User: The starting design is a helical minibinder against a DUF1488 domain-containing protein from Burkholderiaceae. How does it sit?

Target: MTPNSLRLTAPVVTDSDSIRFSAYAPGWGYTAYALSAETLRQRLGAADASPQQLLLAFELGKQRLMRAIEQRITNASHGERVTLTPDDLR

Starting design: MSKKKKKKKADKKILKLIKESLEDIVEMYEEGEGDEKFFAEDLEAYLEALKEVPKKLVDKKFKNLLKRVKKILKKIKQ

Reply: Its first two helices and their connecting loop lie against the target's strands and neighbouring loops. Binder Ile25, Phe38, Phe39 and Asp42 surround target Tyr30, while binder Asp24, Glu41 and Asp42 pair with target arginines. All structures and binding effects here are computed, not measured.

User: Binder Met28 packs on target Tyr24, Ala25 and Gly29, Glu33 holds the target's Pro26–Gly27 loop, and Glu41 pairs with target Arg81. What happens to binding with Met28Leu, Glu33Ala and Glu41Lys?

Reply: It likely drops sharply, and no reliable pose emerges. Lysine may repel target Arg81, but the three substitutions can't be separated. The starting design remains the template, the best so far, on which each mutant is built.

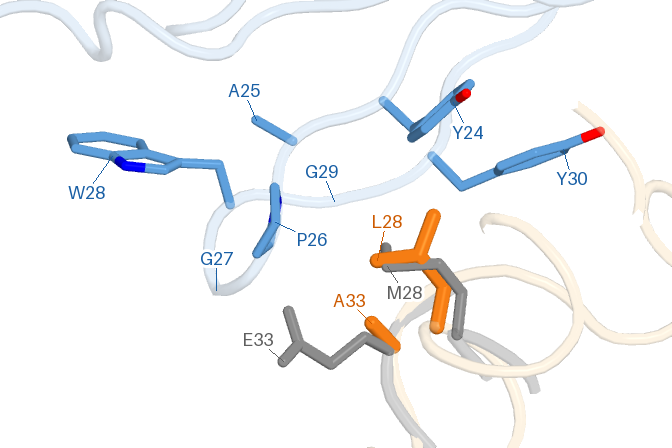
Met28Leu and Glu33Ala by target Tyr24 through Tyr30, with old side chains gray, new ones orange and target residues blue. The close-ups each come from a single predicted structure, whose polar contacts are dashed; the discussion ignores those that don't recur across predictions.

User: Binder Asp24 forms a salt bridge with target Arg7, and packs and hydrogen-bonds with target Tyr24. Does Asp24His push affinity up or down?

Reply: Far down, in the prediction. Histidine keeps the tyrosine contacts but loses the salt bridge, suggesting that the negative charge matters.

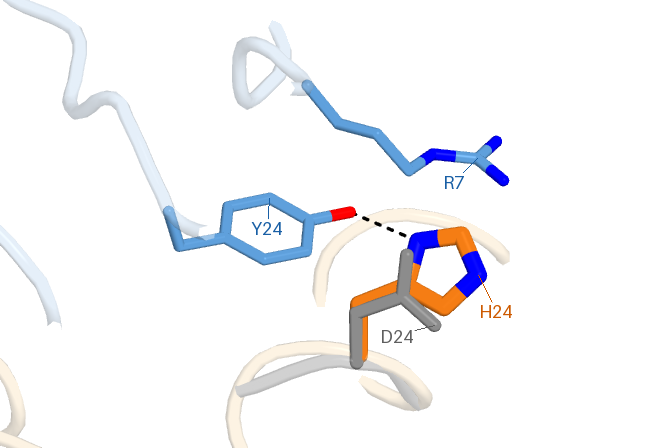
Asp24His with target Arg7 and Tyr24.

User: Binder Asp42 hydrogen-bonds to target Ser22 and Tyr30 and pairs with target Arg81. Asp42Ile: gain, loss, or wash?

Reply: A large predicted loss, with no dependable pose. Isoleucine can supply neither the hydrogen bonds nor the charge, which probably explains it.

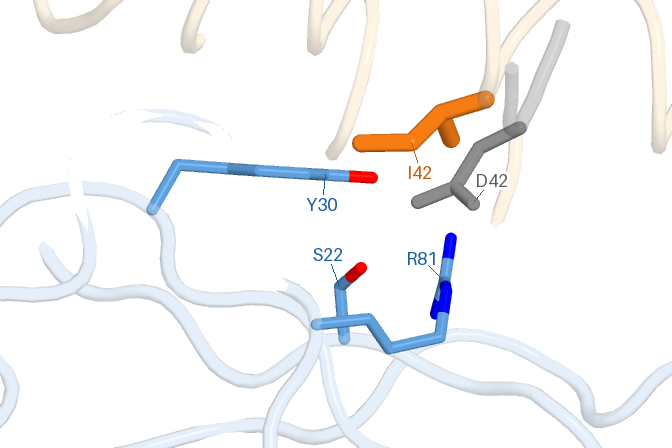
Asp42Ile overlaid on the template's pose, with target Ser22, Tyr30 and Arg81.

User: Binder Glu33 packs on target Pro26 and hydrogen-bonds to target Gly27's backbone. What does Glu33Tyr do?

Reply: Binding likely falls steeply. Tyrosine rests on both residues without the hydrogen bond, and binder Ser21 and Met28 lose packing on target Thr9 and Ala25, respectively. The bulky ring may shift the binder.

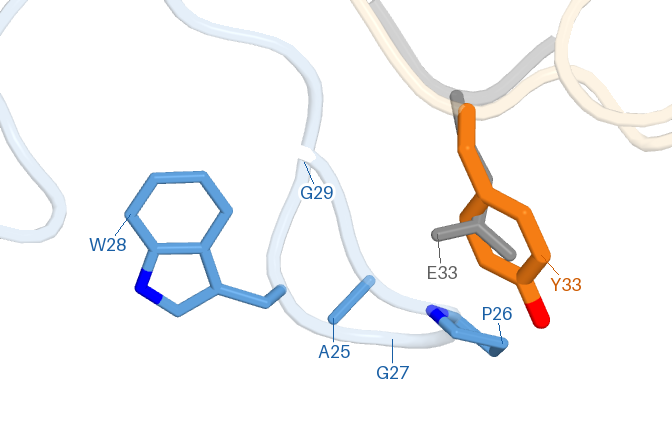
Glu33Tyr beside target Ala25 through Gly29.

User: Next to binder Glu33, Gly34 grazes target Tyr30, while Phe38 covers target Tyr30, Ala32, Gly79 and Glu80. Do Glu33Gln, Gly34Asp and Phe38Leu raise or lower affinity?

Reply: They are predicted to lower it greatly. Gln33 leaves the target loop, Asp34 finds no steady partner, and Leu38 keeps only target Ala32 and Gly79. Binder Asp35 gains packing on target Gly79, but Lys37 loses its hydrogen bond there. No single substitution can be blamed.

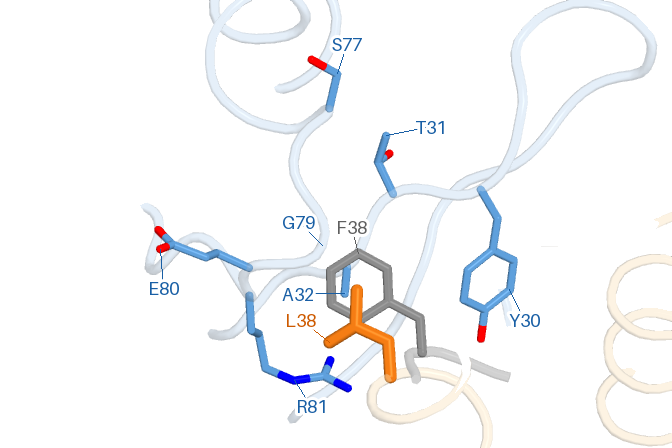
Phe38Leu with target Tyr30, Ala32, Gly79 and Glu80.

User: Binder Glu27, in the first helix, has no steady target contact. Quick check on Glu27Met: gain, loss, or wash?

Reply: A predicted gain, so this mutant becomes the template. Methionine only brushes target Pro26, but binder Glu33 adds a backbone-to-backbone hydrogen bond with target Tyr30. The benefit may be indirect, through a better-seated binder loop.

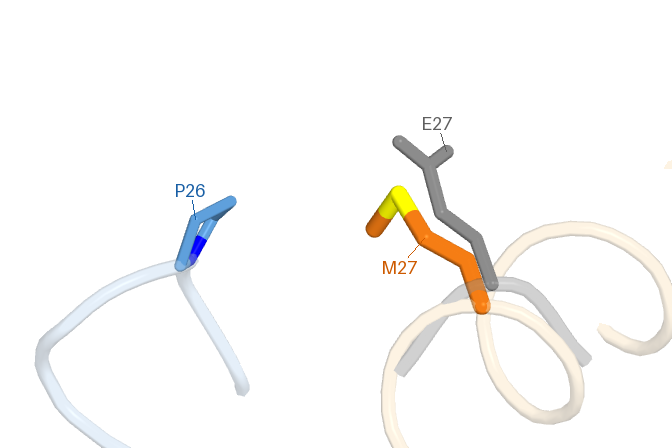
Glu27Met beside target Pro26.

User: Back to binder Asp42, among target Ser22, Tyr30 and Arg81. What happens with Asp42Asn?

Reply: Binding likely drops sharply, leaving no trustworthy pose. Asparagine is similar in size and can hydrogen-bond, but it is neutral, so the site appears to need the carboxylate itself.

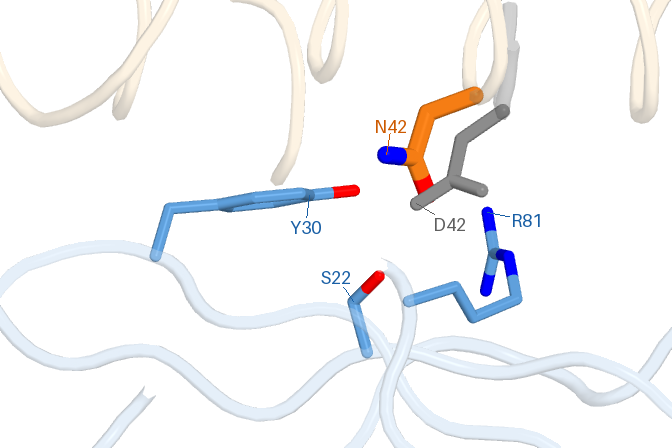
Asp42Asn overlaid on the template's pose, with target Ser22, Tyr30 and Arg81.

User: Binder Phe39 packs on target Tyr30. Which way does Phe39Val push affinity?

Reply: Far down, by prediction. Valine still reaches target Tyr30, but binder Met28 and Glu33 lose their contacts with it, and Lys37 stops packing on target Gly79. The larger ring probably supports its neighbours.

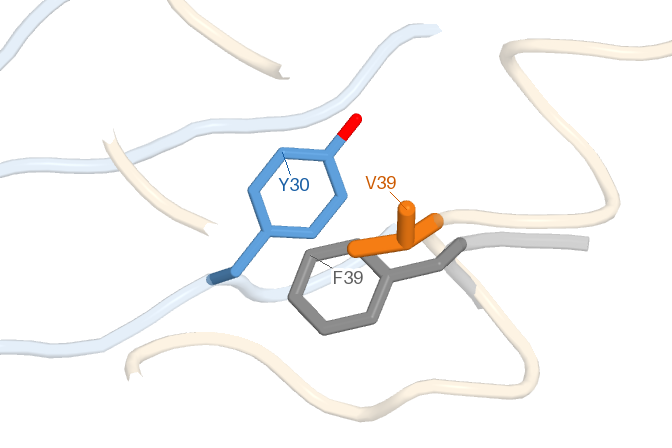
Phe39Val against target Tyr30.

User: Binder Glu33 holds target Pro26, Gly27 and Tyr30, Asp35 skims target Gly79, and Phe39 meets target Tyr30. Glu33Pro, Asp35Gln and Phe39Met: gain, loss, or wash?

Reply: A predicted loss. Gln35 and Met39 pack on target Tyr30, but Pro33 makes no steady contact, and binder Met28 and Lys37 lose some packing. Proline lacks a backbone NH to donate, which may contribute.

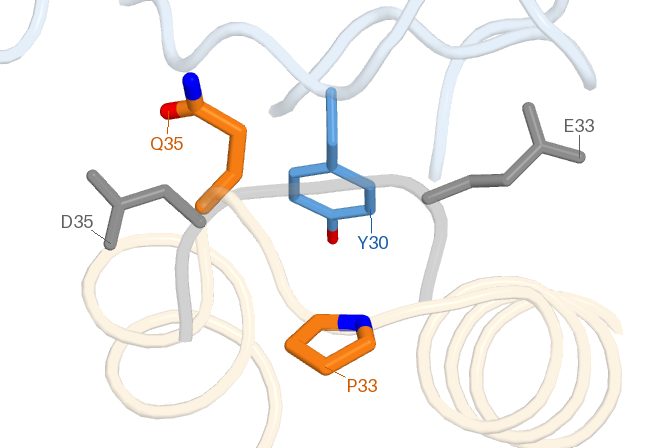
Glu33Pro and Asp35Gln near target Tyr30, with the old binder overlaid on the new pose.

User: Binder Ile25 packs on target Thr9 and Tyr30, Lys37 holds target Gly79, and Glu33 has those same contacts. What happens with Ile25Arg, Glu33Leu and Lys37Met?

Reply: Binding likely falls a long way, and the pose becomes uncertain. Arginine may crowd a snug hydrophobic spot, though either of the other substitutions could be responsible.

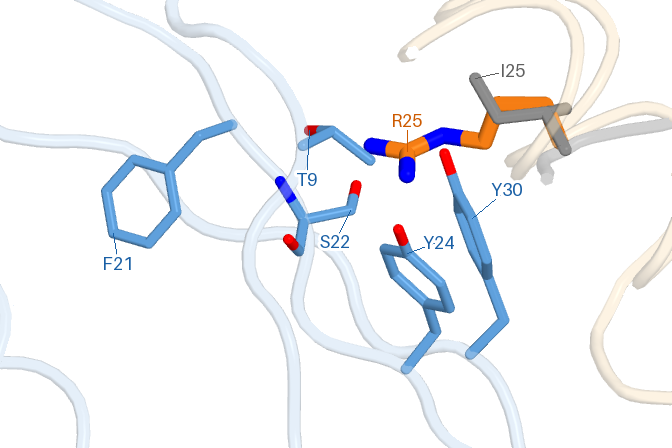
Ile25Arg overlaid on the template's pose, with target Thr9, Tyr24 and Tyr30.

User: Binder Met28 spans target Tyr24, Ala25, Gly29 and Tyr30, and Glu33 and Phe39 also meet that last residue. Do Met28Ser, Glu33Gly and Phe39Tyr move affinity up or down?

Reply: Steeply down, the prediction says. Ser28 keeps only target Tyr24, Gly33 just grazes target Gly29, and Tyr39 stays on target Tyr30. The two shortened side chains plausibly leave this patch underfilled, though neither is isolated.

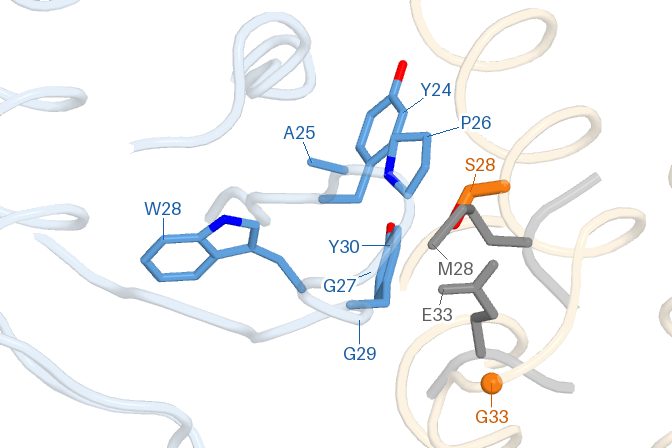
Met28Ser and Glu33Gly by target Tyr24 through Tyr30.

User: Binder Val26 and Tyr29 make no steady target contact, while Phe38 covers target Tyr30, Ala32, Gly79 and Glu80. Val26Ile, Tyr29Phe and Phe38Asn: gain, loss, or wash?

Reply: A predicted gain, and all three carry forward into the template. Ile26 and Phe29 stay off the target, and Asn38 keeps the old partners except target Glu80. Binder Asp35 now packs on target His78 and Gly79, while Lys37 loses its hydrogen bond. The loop may fit better, but no one substitution earns the credit.

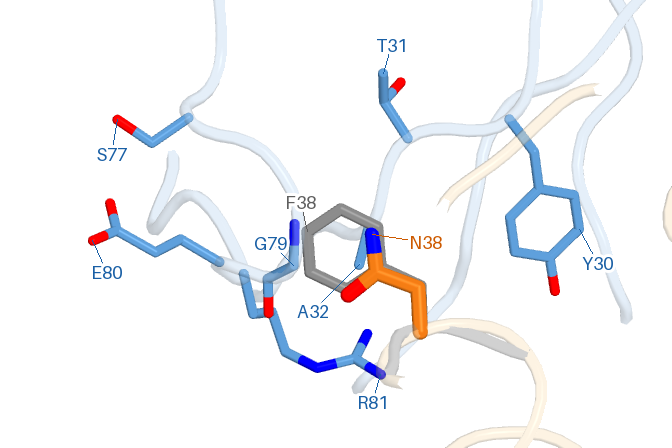
Phe38Asn with target Tyr30, Ala32, Gly79 and Glu80.

User: Binder Leu17 lightly touches target Ala10, while Ala49 and third-helix Leu66 have no steady target contact. What happens with Leu17Ala, Ala49Glu and Leu66Ile?

Reply: Binding likely stays put, and so does the template. Glu49 adds packing on target Val12, and the other two change little. These positions seem peripheral, although opposing effects could cancel.

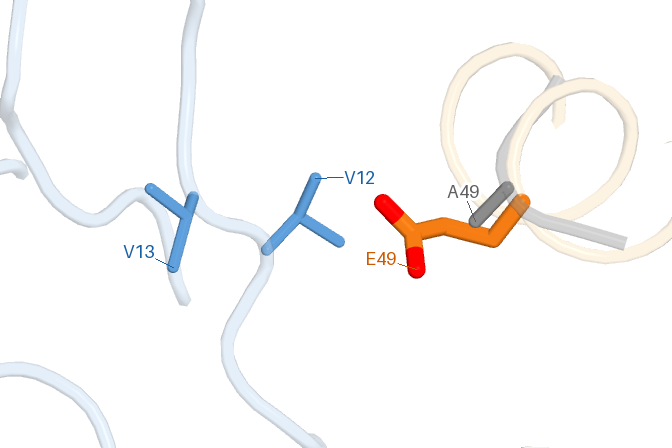
Ala49Glu near target Val12 and Val13.

User: Binder Ile25 sits against target Thr9 and Tyr30. Does Ile25Leu push affinity up or down?

Reply: Far down, as modelled. Leucine keeps both partners, yet binder Met28 loses packing on target Pro26 and Tyr30, and Glu33 loses its backbone bond to target Tyr30. Moving the side chain's branch point apparently disturbs the neighbours.

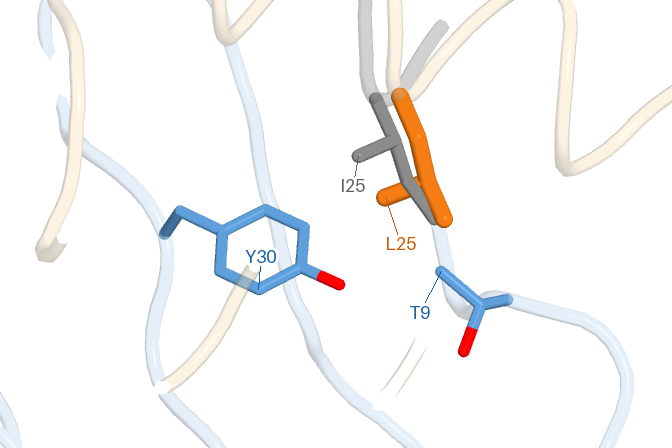
Ile25Leu with target Thr9 and Tyr30.

User: Binder Asp24 pairs with target Arg7, Asp35 holds target His78 and Gly79, and Tyr46 packs on target Ala10 and Val12, hydrogen-bonding to the alanine's backbone. Asp24Ser, Asp35Lys and Tyr46Leu: gain, loss, or wash?

Reply: A predicted loss. Ser24 keeps target Tyr24 but not the salt bridge, Lys35 only packs on target Gly79, and Leu46 retains just target Val12. Binder Lys37 and Asn38 also stop packing on target Gly79. The missing polar contacts probably contribute, in unknown shares.

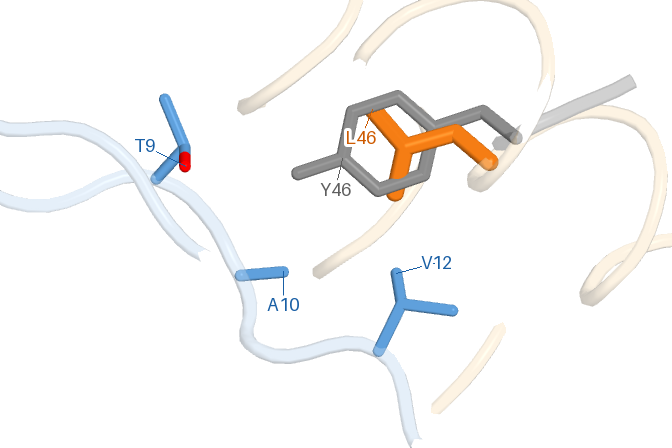
Tyr46Leu with target Thr9, Ala10 and Val12.

User: What happens with Asp42Leu, at the binder position linking target Ser22, Tyr30 and Arg81?

Reply: Binding likely drops sharply, with no convincing pose. Like isoleucine and asparagine, leucine lacks the carboxylate this polar site seems to require.

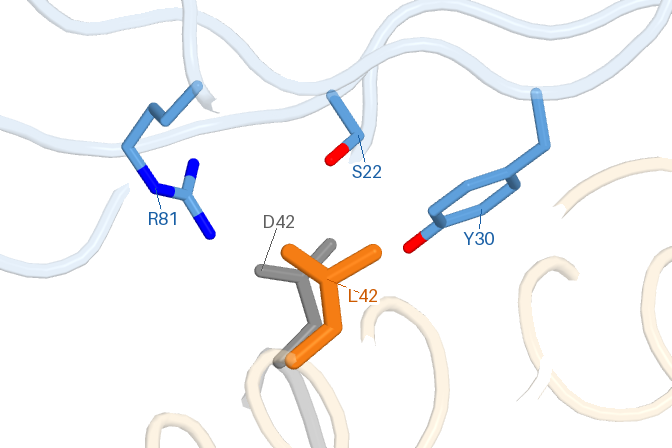
Asp42Leu overlaid on the template's pose, with target Ser22, Tyr30 and Arg81.

User: Which design comes out best?

Reply: The one carrying Val26Ile, Glu27Met, Tyr29Phe and Phe38Asn. It is predicted to bind better than the start, with a confidently modelled interface.

Final design: MSKKKKKKKADKKILKLIKESLEDIIMMFEEGEGDEKNFAEDLEAYLEALKEVPKKLVDKKFKNLLKRVKKILKKIKQ

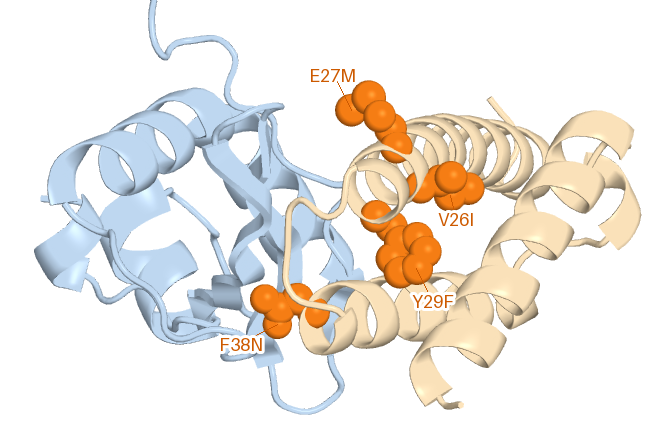
The final complex, target pale blue and binder pale orange, with side chains that differ from the start as orange spheres.

User: What does this target want from a binder?

Reply: The predictions favor carboxylates facing its arginines: binder Asp42 at target Ser22, Tyr30 and Arg81, and binder Asp24 at target Arg7. Around target Tyr30 they favor closely fitted hydrophobic side chains, namely binder Ile25 and Phe39, and probably Met28. Binder Glu33 suits the target's Pro26–Gly27 loop, and every mutant replacing it fares worse. Binder Asp35, Glu41 and Tyr46 look worth keeping, though they change only in combinations.

There is room at the edge, where methionine at binder position 27 is favored, and position 38 need not be aromatic. The predictions argue against neutralizing Asp24 or Asp42, shrinking Phe39, or assuming that leucine can stand in for Ile25.